A protein surface that mixes oily and polar side chains asks two things of a binder: to cover the hydrocarbon closely, and to leave each polar group with either water or a hydrogen-bonding partner. The site considered here, on the putative bacterial HTH-type transcriptional regulator YurK, is such a surface. Its helices and loops present leucines, tyrosines and a proline among glutamines, glutamates and an arginine.

The target sequence is MLAPSMSKPHYLQLARQLTEGITQGRYPLGTLLPTELQLCELYGTSRHTVRAALNELQLLGLVSRRKNVGTRVTATQVRHGFQPTLA

The binder is a 117-residue nanobody, which starts as QVQLVESGGGLVQAGDSLRLSCAASGRTDSILIMGWFRQAPGKERERVASIFSFSGSTDYADSVKGRFTISRDNAKRTLYLQMNTLKPEDTAVYYCAALAIGSGTYWGQGTQVTVSS

Backbone model:
Amino acid sequence: MLAPSMSKPHYLQLARQLTEGITQGRYPLGTLLPTELQLCELYGTSRHTVRAALNELQLLGLVSRRKNVGTRVTATQVRHGFQPTLA
Amino acid sequence: QVQLVESGGGLVQAGDSLRLSCAASGRTDSILIMGWFRQAPGKERERVASIFSFSGSTDYADSVKGRFTISRDNAKRTLYLQMNTLKPEDTAVYYCAALAIGSGTYWGQGTQVTVSS
């Protein structure tokens, strides 16, 4: 088991950006977020970091992730009683 | 549905500064990330800098850190690249790019920057 990084702003920062966009209505319910490759290219980070950020959104209940479909916005509010760490 | 138009390129001398602008129009409320890319003749396009449209968080390629600054004026829907201490190796066509939710990536036409020694 790898110890968590004491400095882990990359994926949490990206997750925070996407979460804020969803909850403030900038990224509509039912739309697909950009692909992992598009996010890697424009944000300038590793595929592992992007995947971790999208997993965080899924844990928040904001998106669903399906192979060959992508990452779709499924809610605009964080689920009650579920509070991930956001940077 | 997003149009990007770059301006501000030109011929300058090494050590000079130059400021590029990118005017965005259309459905800009869906833009997640904007950035500047550059392509020198015979080379692949490379990312120079990027900025999240909502928070303003930025990231830079190592080759330009400390010299270039990306910024945005949301009221004017304009992205900027301030380029200080220019070098001949910064010579390239500079492209504005925007990644929009639901639509993908949009590119401007490019603006030439030439830095003579």

Residues are numbered sequentially along each chain, not by an antibody scheme. All structures are computed, and every statement about binding rests on a prediction of the interface rather than on a measurement. Each mutant is made from, and compared with, the best design so far, called the working design.

The first mutant combines I33V in CDR1 with S55A in CDR2, the first two of the nanobody's three binding loops. I33 rests against the target's L42 and Y43, and S55 hydrogen-bonds to its Q17. If the binder is given these mutations, it is predicted to bind far worse, and the model cannot place it reliably. Valine is a carbon short of isoleucine and alanine lacks serine's hydroxyl, but the pair does not tell us which loss matters.

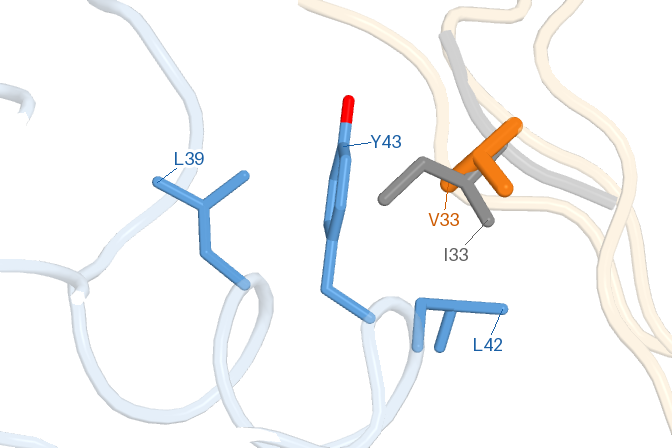
Binder mutation I33V beside target L39, L42 and Y43, with the old side chain gray, the new one orange and the target's residues blue. Dashes in these pictures mark polar contacts in a single prediction; only those that persist from model to model count as bonds in the text.

Next come D29E and I31Q, both in CDR1. D29 only grazes the target's R26, and I31 makes no lasting contact. Given these mutations, the mutant is expected to fall short of the working design, and its pose is uncertain. Such sparse contacts do not explain the result.

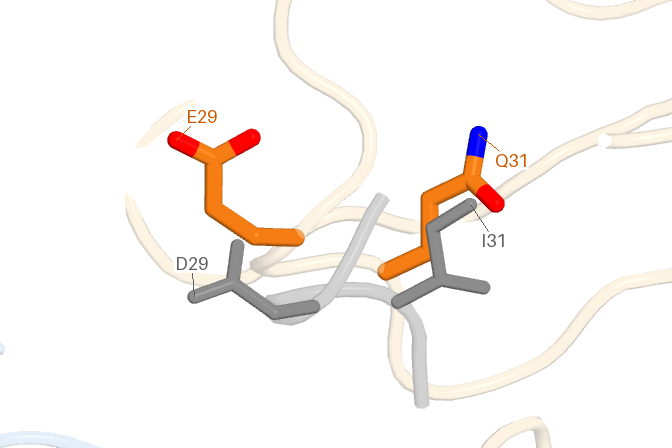
Binder mutations D29E and I31Q, with no target residue near enough to draw.

S55T adds a methyl group to the serine that bonds to target Q17, while I101A shortens a CDR3 side chain lying against target Y27, L33 and P34. The predicted grip on the target loosens, and no dependable pose emerges. Alanine would cover less of that nonpolar patch, although the bulkier threonine may also contribute. The starting sequence remains the working design.

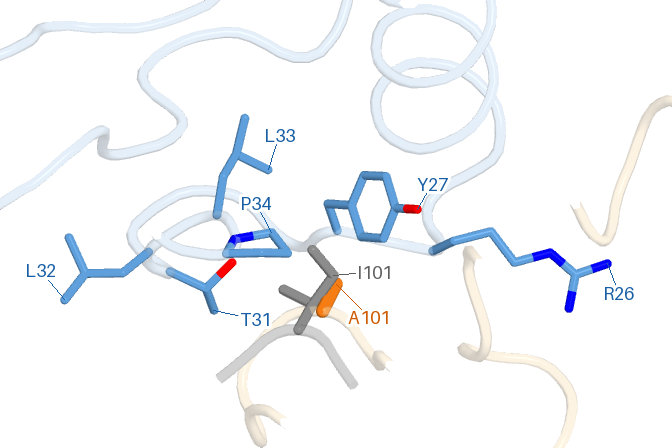
Binder mutation I101A near target Y27, L33 and P34.

F52L and S55G both alter CDR2. The ring of F52 contacts target L14, Q17 and Y43, and S55 supplies its hydrogen bond to Q17. This mutant is predicted to bind more tightly and becomes the working design.

L52 keeps the ring's partners and adds target Q13, while G55 makes no steady contact. Binder L32 and F54 now lie against Q17, and L32 forms a backbone hydrogen bond with it while giving up target P34. A smaller side chain and a flexible glycine may let the loops settle around the glutamine, though neither mutation can be credited alone.

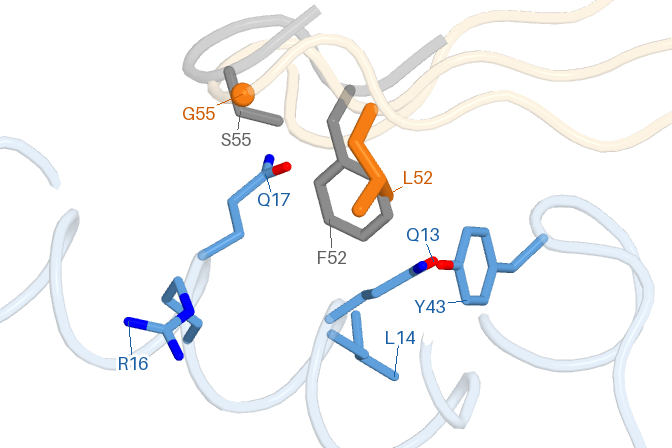
Binder mutations F52L and S55G near target Q13, L14, Q17 and Y43.

S103T changes a CDR3 serine that has no persistent contact with the target. Computationally, the mutant binds comparably to the working design, which is retained. Threonine also stays clear of the target, so its extra methyl group presumably has nothing to bury or collide with.

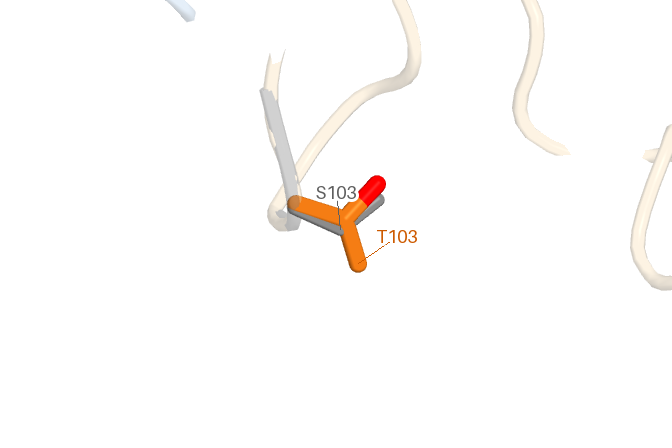
Binder mutation S103T, with no target residue near enough to draw.

I101L replaces the isoleucine against target Y27, L33 and P34 with its isomer. If the binder is given this mutation, it is expected to bind far worse, with no trustworthy pose. The two residues have the same size and nearly the same hydrophobicity, but isoleucine branches at the beta carbon and leucine one carbon farther out. The patch therefore seems to select for shape.

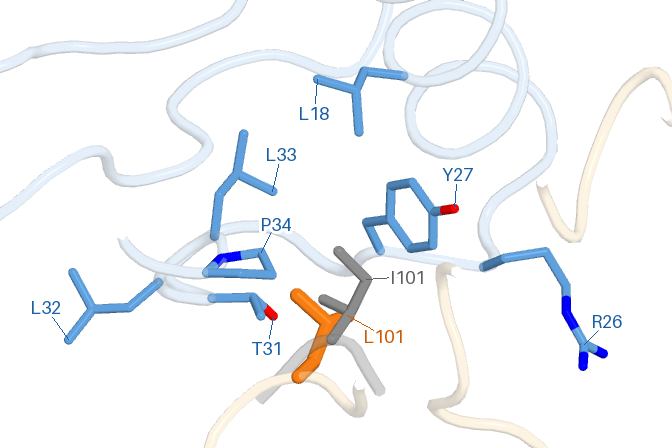
Binder mutation I101L near target Y27, L33 and P34.

F54V removes a CDR2 ring that contacts target Q17 and R26. Given this mutation, the mutant is expected to fall short of the working design. V54 makes a backbone hydrogen bond with Q17 and touches target E20, but no longer reaches R26. Aromatic rings pair well with arginine side chains, and in this setting the new contacts apparently do not repay the loss.

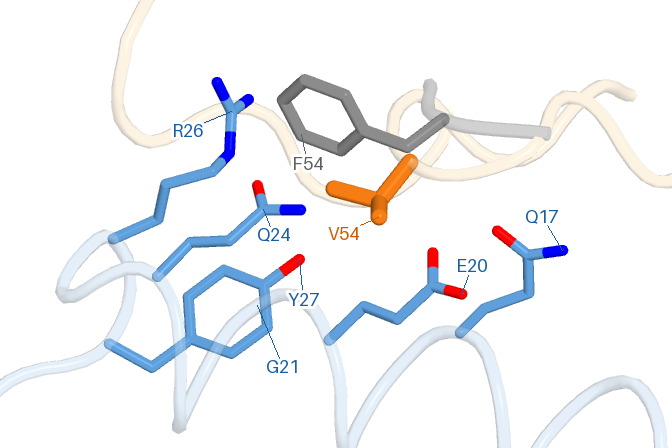
Binder mutation F54V near target Q17, E20 and R26.

L32S alters the CDR1 leucine that lies against target Q17 and L18 and shares a backbone hydrogen bond with Q17. The modelled grip loosens greatly, and the binder's placement becomes uncertain. Serine keeps the backbone atoms, so the likely cause is the side chain: a small hydroxyl group is a poor cover for the hydrocarbon of L18.

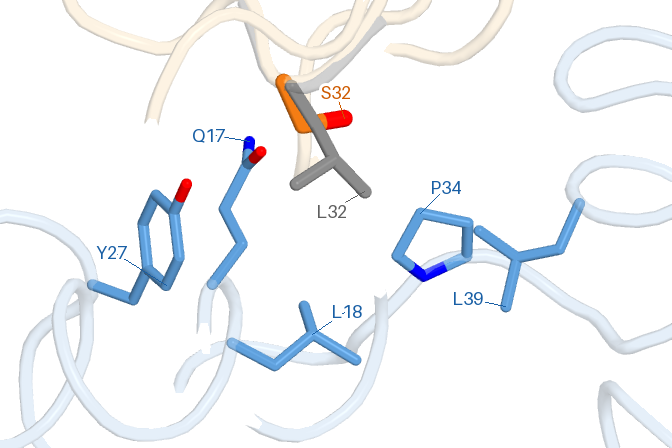
Binder mutation L32S, overlaid on the earlier design's pose, near target Q17 and L18.

L52G and L99F change two leucines. L52 contacts target Q13, L14, Q17 and Y43, while L99, in CDR3, sits among target P34, Q38, L39 and L42. The mutant is predicted to bind much less tightly and has no reliable pose. Glycine could leave a cavity at one site and phenylalanine could crowd the other, and either might suffice.

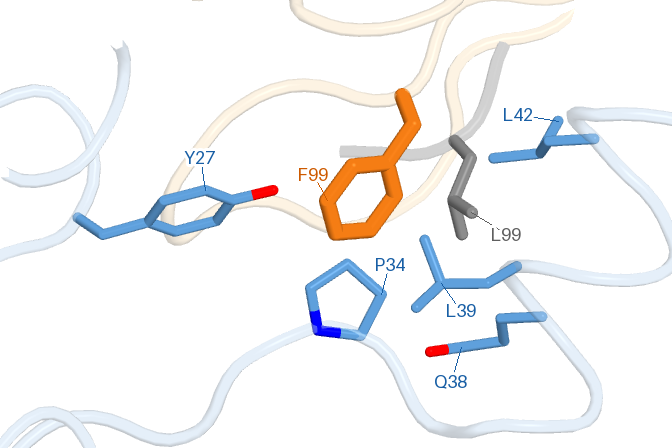
Binder mutation L99F near target P34, Q38, L39 and L42.

S50L is paired with F54Q. In the working design, CDR2 residue S50 hydrogen-bonds to the backbone of target Y43, and F54 meets Q17 and R26. Computationally, the mutant binds very unfavorably by comparison, and the model settles on no clear pose. Leucine puts bulk where a hydroxyl met the target's backbone, and glutamine replaces a flat ring with a flexible polar chain. Their effects cannot be separated.

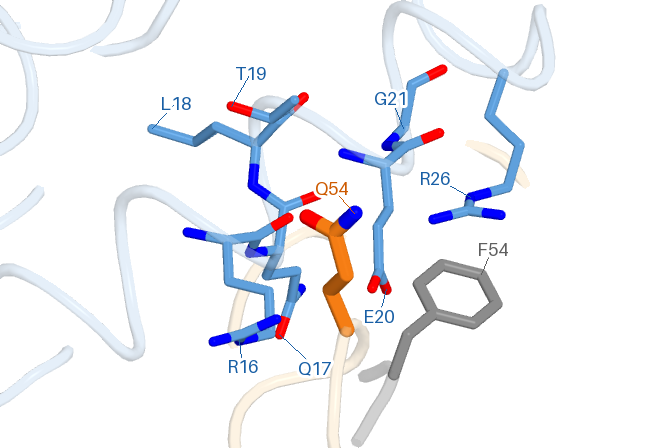
Binder mutation F54Q, overlaid on the earlier design's pose, near target Q17, E20 and R26.

I33L and S50A act on one stretch of the target, where I33 touches L42 and Y43 and S50 bonds to the Y43 backbone. If the binder is given both, it is predicted to bind worse. The new leucine keeps both partners, and A50 touches Y43 but has no hydroxyl to bond with. Binder T105 gains contact with L42, while binder L32 loses its hydrogen bond to Q17. The lost bonds may account for the decline, as may the altered branching at position 33.

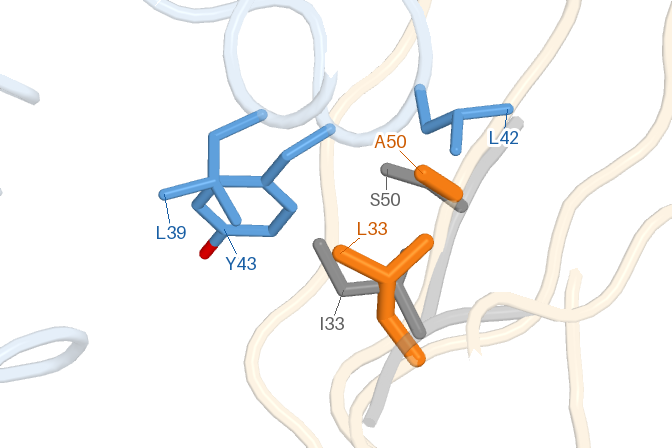
Binder mutations I33L and S50A near target L39, L42 and Y43.

I101G removes the whole side chain that meets target Y27, L33 and P34. Given this mutation, the mutant is expected to fall far short of the working design, and it cannot be positioned with confidence. Glycine probably leaves the nonpolar patch uncovered, and may also make CDR3 more mobile.

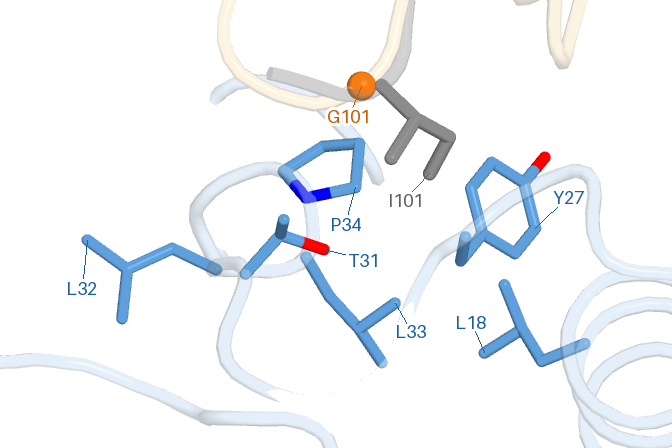
Binder mutation I101G near target Y27, L33 and P34.

L52M and I101F put a flexible, unbranched chain at the position facing target Q13, L14, Q17 and Y43, and a ring at the one facing Y27, L33 and P34. The predicted grip loosens sharply, leaving no credible pose. Both replacements are hydrophobic, so hydrophobicity alone seems insufficient. A misfit at 101 would agree with I101L, but the methionine is not tested separately.

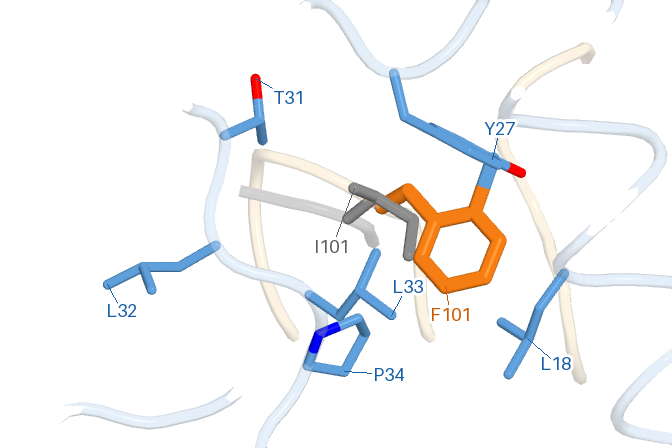
Binder mutation I101F near target Y27, L33 and P34.

L99M and I101R both change CDR3, where L99 contacts target P34, Q38, L39 and L42 and I101 contacts Y27, L33 and P34. The mutant is predicted to bind much less tightly, and its pose is unresolved. Arginine would bring a charge onto a nonpolar patch, where shedding water is costly. That is a plausible cause, though the loss of leucine's branch at 99 may add to it.

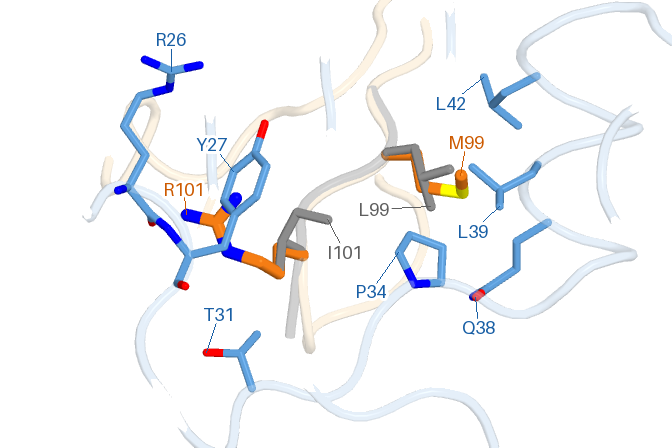
Binder mutations I101R and L99M, overlaid on the earlier design's pose, near target Y27, P34, L39 and L42.

I33L now appears with L52T. Both original residues touch target Y43, with I33 also reaching L42 and L52 reaching Q13, L14 and Q17. Computationally, the mutant binds far less favorably than the working design and lacks a dependable pose. Because I33L kept its contacts when paired with S50A, suspicion falls on the shorter, more polar threonine, without proving the case.

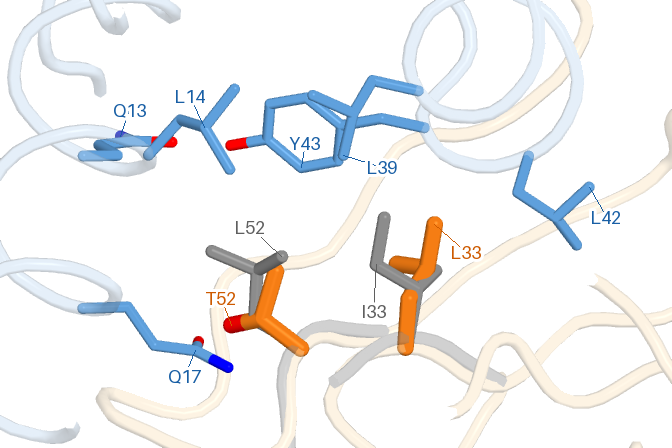
Binder mutations I33L and L52T, overlaid on the earlier design's pose, near target L14, Q17, L42 and Y43.

F54V returns in combination with D59V. F54 contacts target Q17 and R26, while D59, also in CDR2, touches and hydrogen-bonds to target H10. If the binder is given this pair, it is predicted to bind better, and the mutant becomes the working design.

V54 rests against Q17, and V59 trades H10 for target Y43 and G44. Binder S53 gains a hydrogen bond to Q17, and binder S57 one to Y43. Since F54V alone was predicted to be unfavorable in the same background, the comparison credits D59V, at least in the presence of V54. Valine probably sits beside the tyrosine more readily than a carboxylate, which needs to stay solvated.

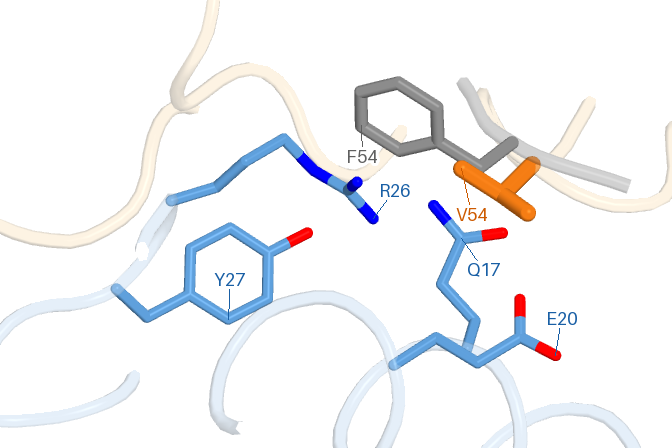
Binder mutation F54V near target Q17, E20 and R26.

L32S is now combined with V54W. Binder L32 contacts target L18 and Q17, with a backbone hydrogen bond to the latter, and V54 also touches Q17. Given these mutations, the mutant is expected to fall far short of the working design, with no convincing pose. L32S did much the same by itself, so we learn little about tryptophan except that it does not compensate.

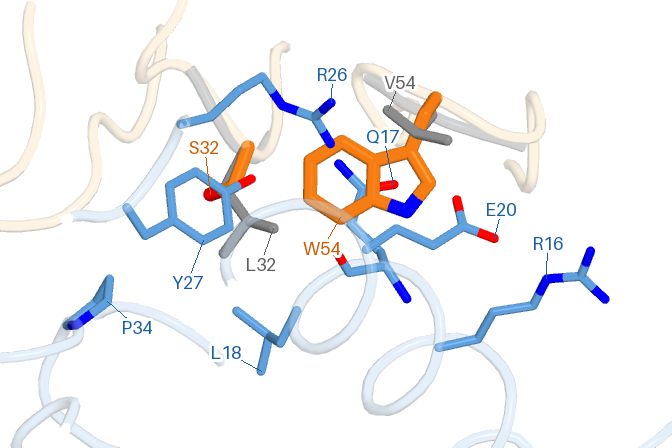
Binder mutations V54W and L32S, overlaid on the earlier design's pose, near target Q17, L18 and R26.

A97Y enlarges a CDR3 alanine that only brushes target L42. The predicted grip tightens, and this mutant becomes the working design. Y97 lies against L42 and hydrogen-bonds to its backbone. Tyrosine seems suited to the spot because its ring can cover hydrocarbon while its hydroxyl satisfies a main-chain group. The gain comes even though binder L32 loses its contact and hydrogen bond with Q17, and binder S53 loses its bond to the same residue.

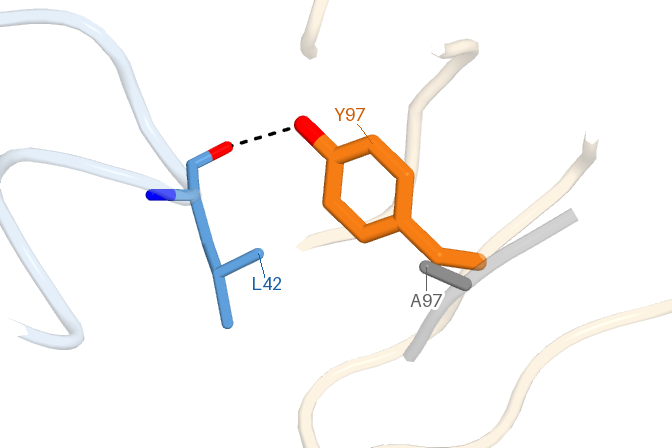
Binder mutation A97Y beside target L42.

M34T in CDR1 is paired with S103T in CDR3, and neither original residue makes steady contact with the target. The mutant is predicted to bind less tightly and is set aside. Both threonines also stay off the target, while binder D29 and I31 gain backbone hydrogen bonds with target R26, so the contacts do not explain the decline. S103T made little difference in an earlier background, which points tentatively to M34T, perhaps through weaker internal support for CDR1.

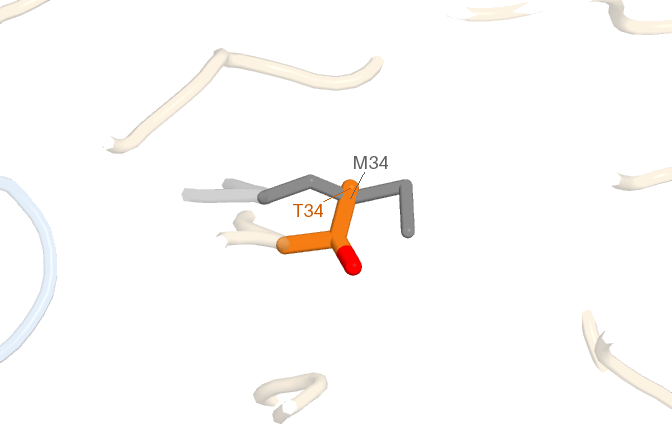
Binder mutation M34T, with no target residue near enough to draw.

The best design overall carries F52L, F54V, S55G, D59V and A97Y. It is predicted to bind far better than the starting nanobody, and its interface is modelled with confidence.

Its sequence is QVQLVESGGGLVQAGDSLRLSCAASGRTDSILIMGWFRQAPGKERERVASILSVGGSTVYADSVKGRFTISRDNAKRTLYLQMNTLKPEDTAVYYCYALAIGSGTYWGQGTQVTVSS

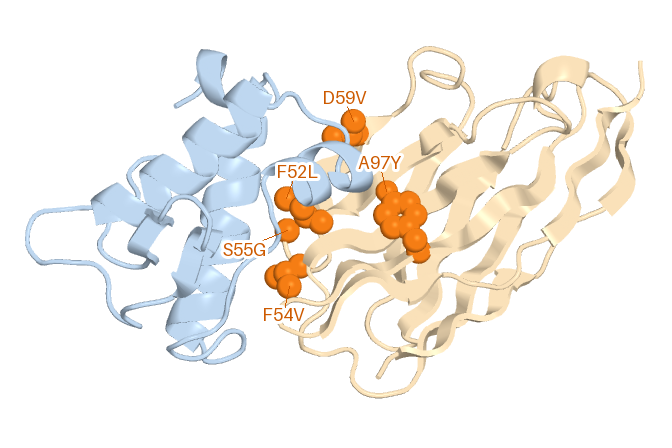
The final complex, with the target pale blue, the binder pale orange and the side chains that differ from the start as orange spheres.

For this target, the predictions favor well-fitted aliphatic side chains over the nonpolar patches. The clearest cases are binder I101, against target Y27, L33 and P34, and binder L32, against target L18. Binder I33, L52 and L99 extend that cover over target L14, P34, L42 and Y43, although the evidence for each comes from paired mutations.

Around target L42 and Y43, the predictions favor combining nonpolar contact with hydrogen bonds to the backbone. Binder Y97 bonds to L42, S50 to Y43 and framework residue R47 to the neighboring E41, while valine is preferred to aspartate at binder position 59. Near target Q17, the favored CDR2 has L52 together with G55, whose backbone bonds to that glutamine in the final model. Valine at 54 is supported only in the company of V59.

The changes to avoid, by these predictions, are removing or reshaping the side chain at 101 and putting a small polar residue at 32. Bulk or charge at 101, shrinkage at 52 and loss of the hydroxyl at 50 also appear only in mutants predicted to bind worse, though always alongside another mutation. Even binder residues with little or no target contact, such as 29, 31 and 34, should not be assumed free to change.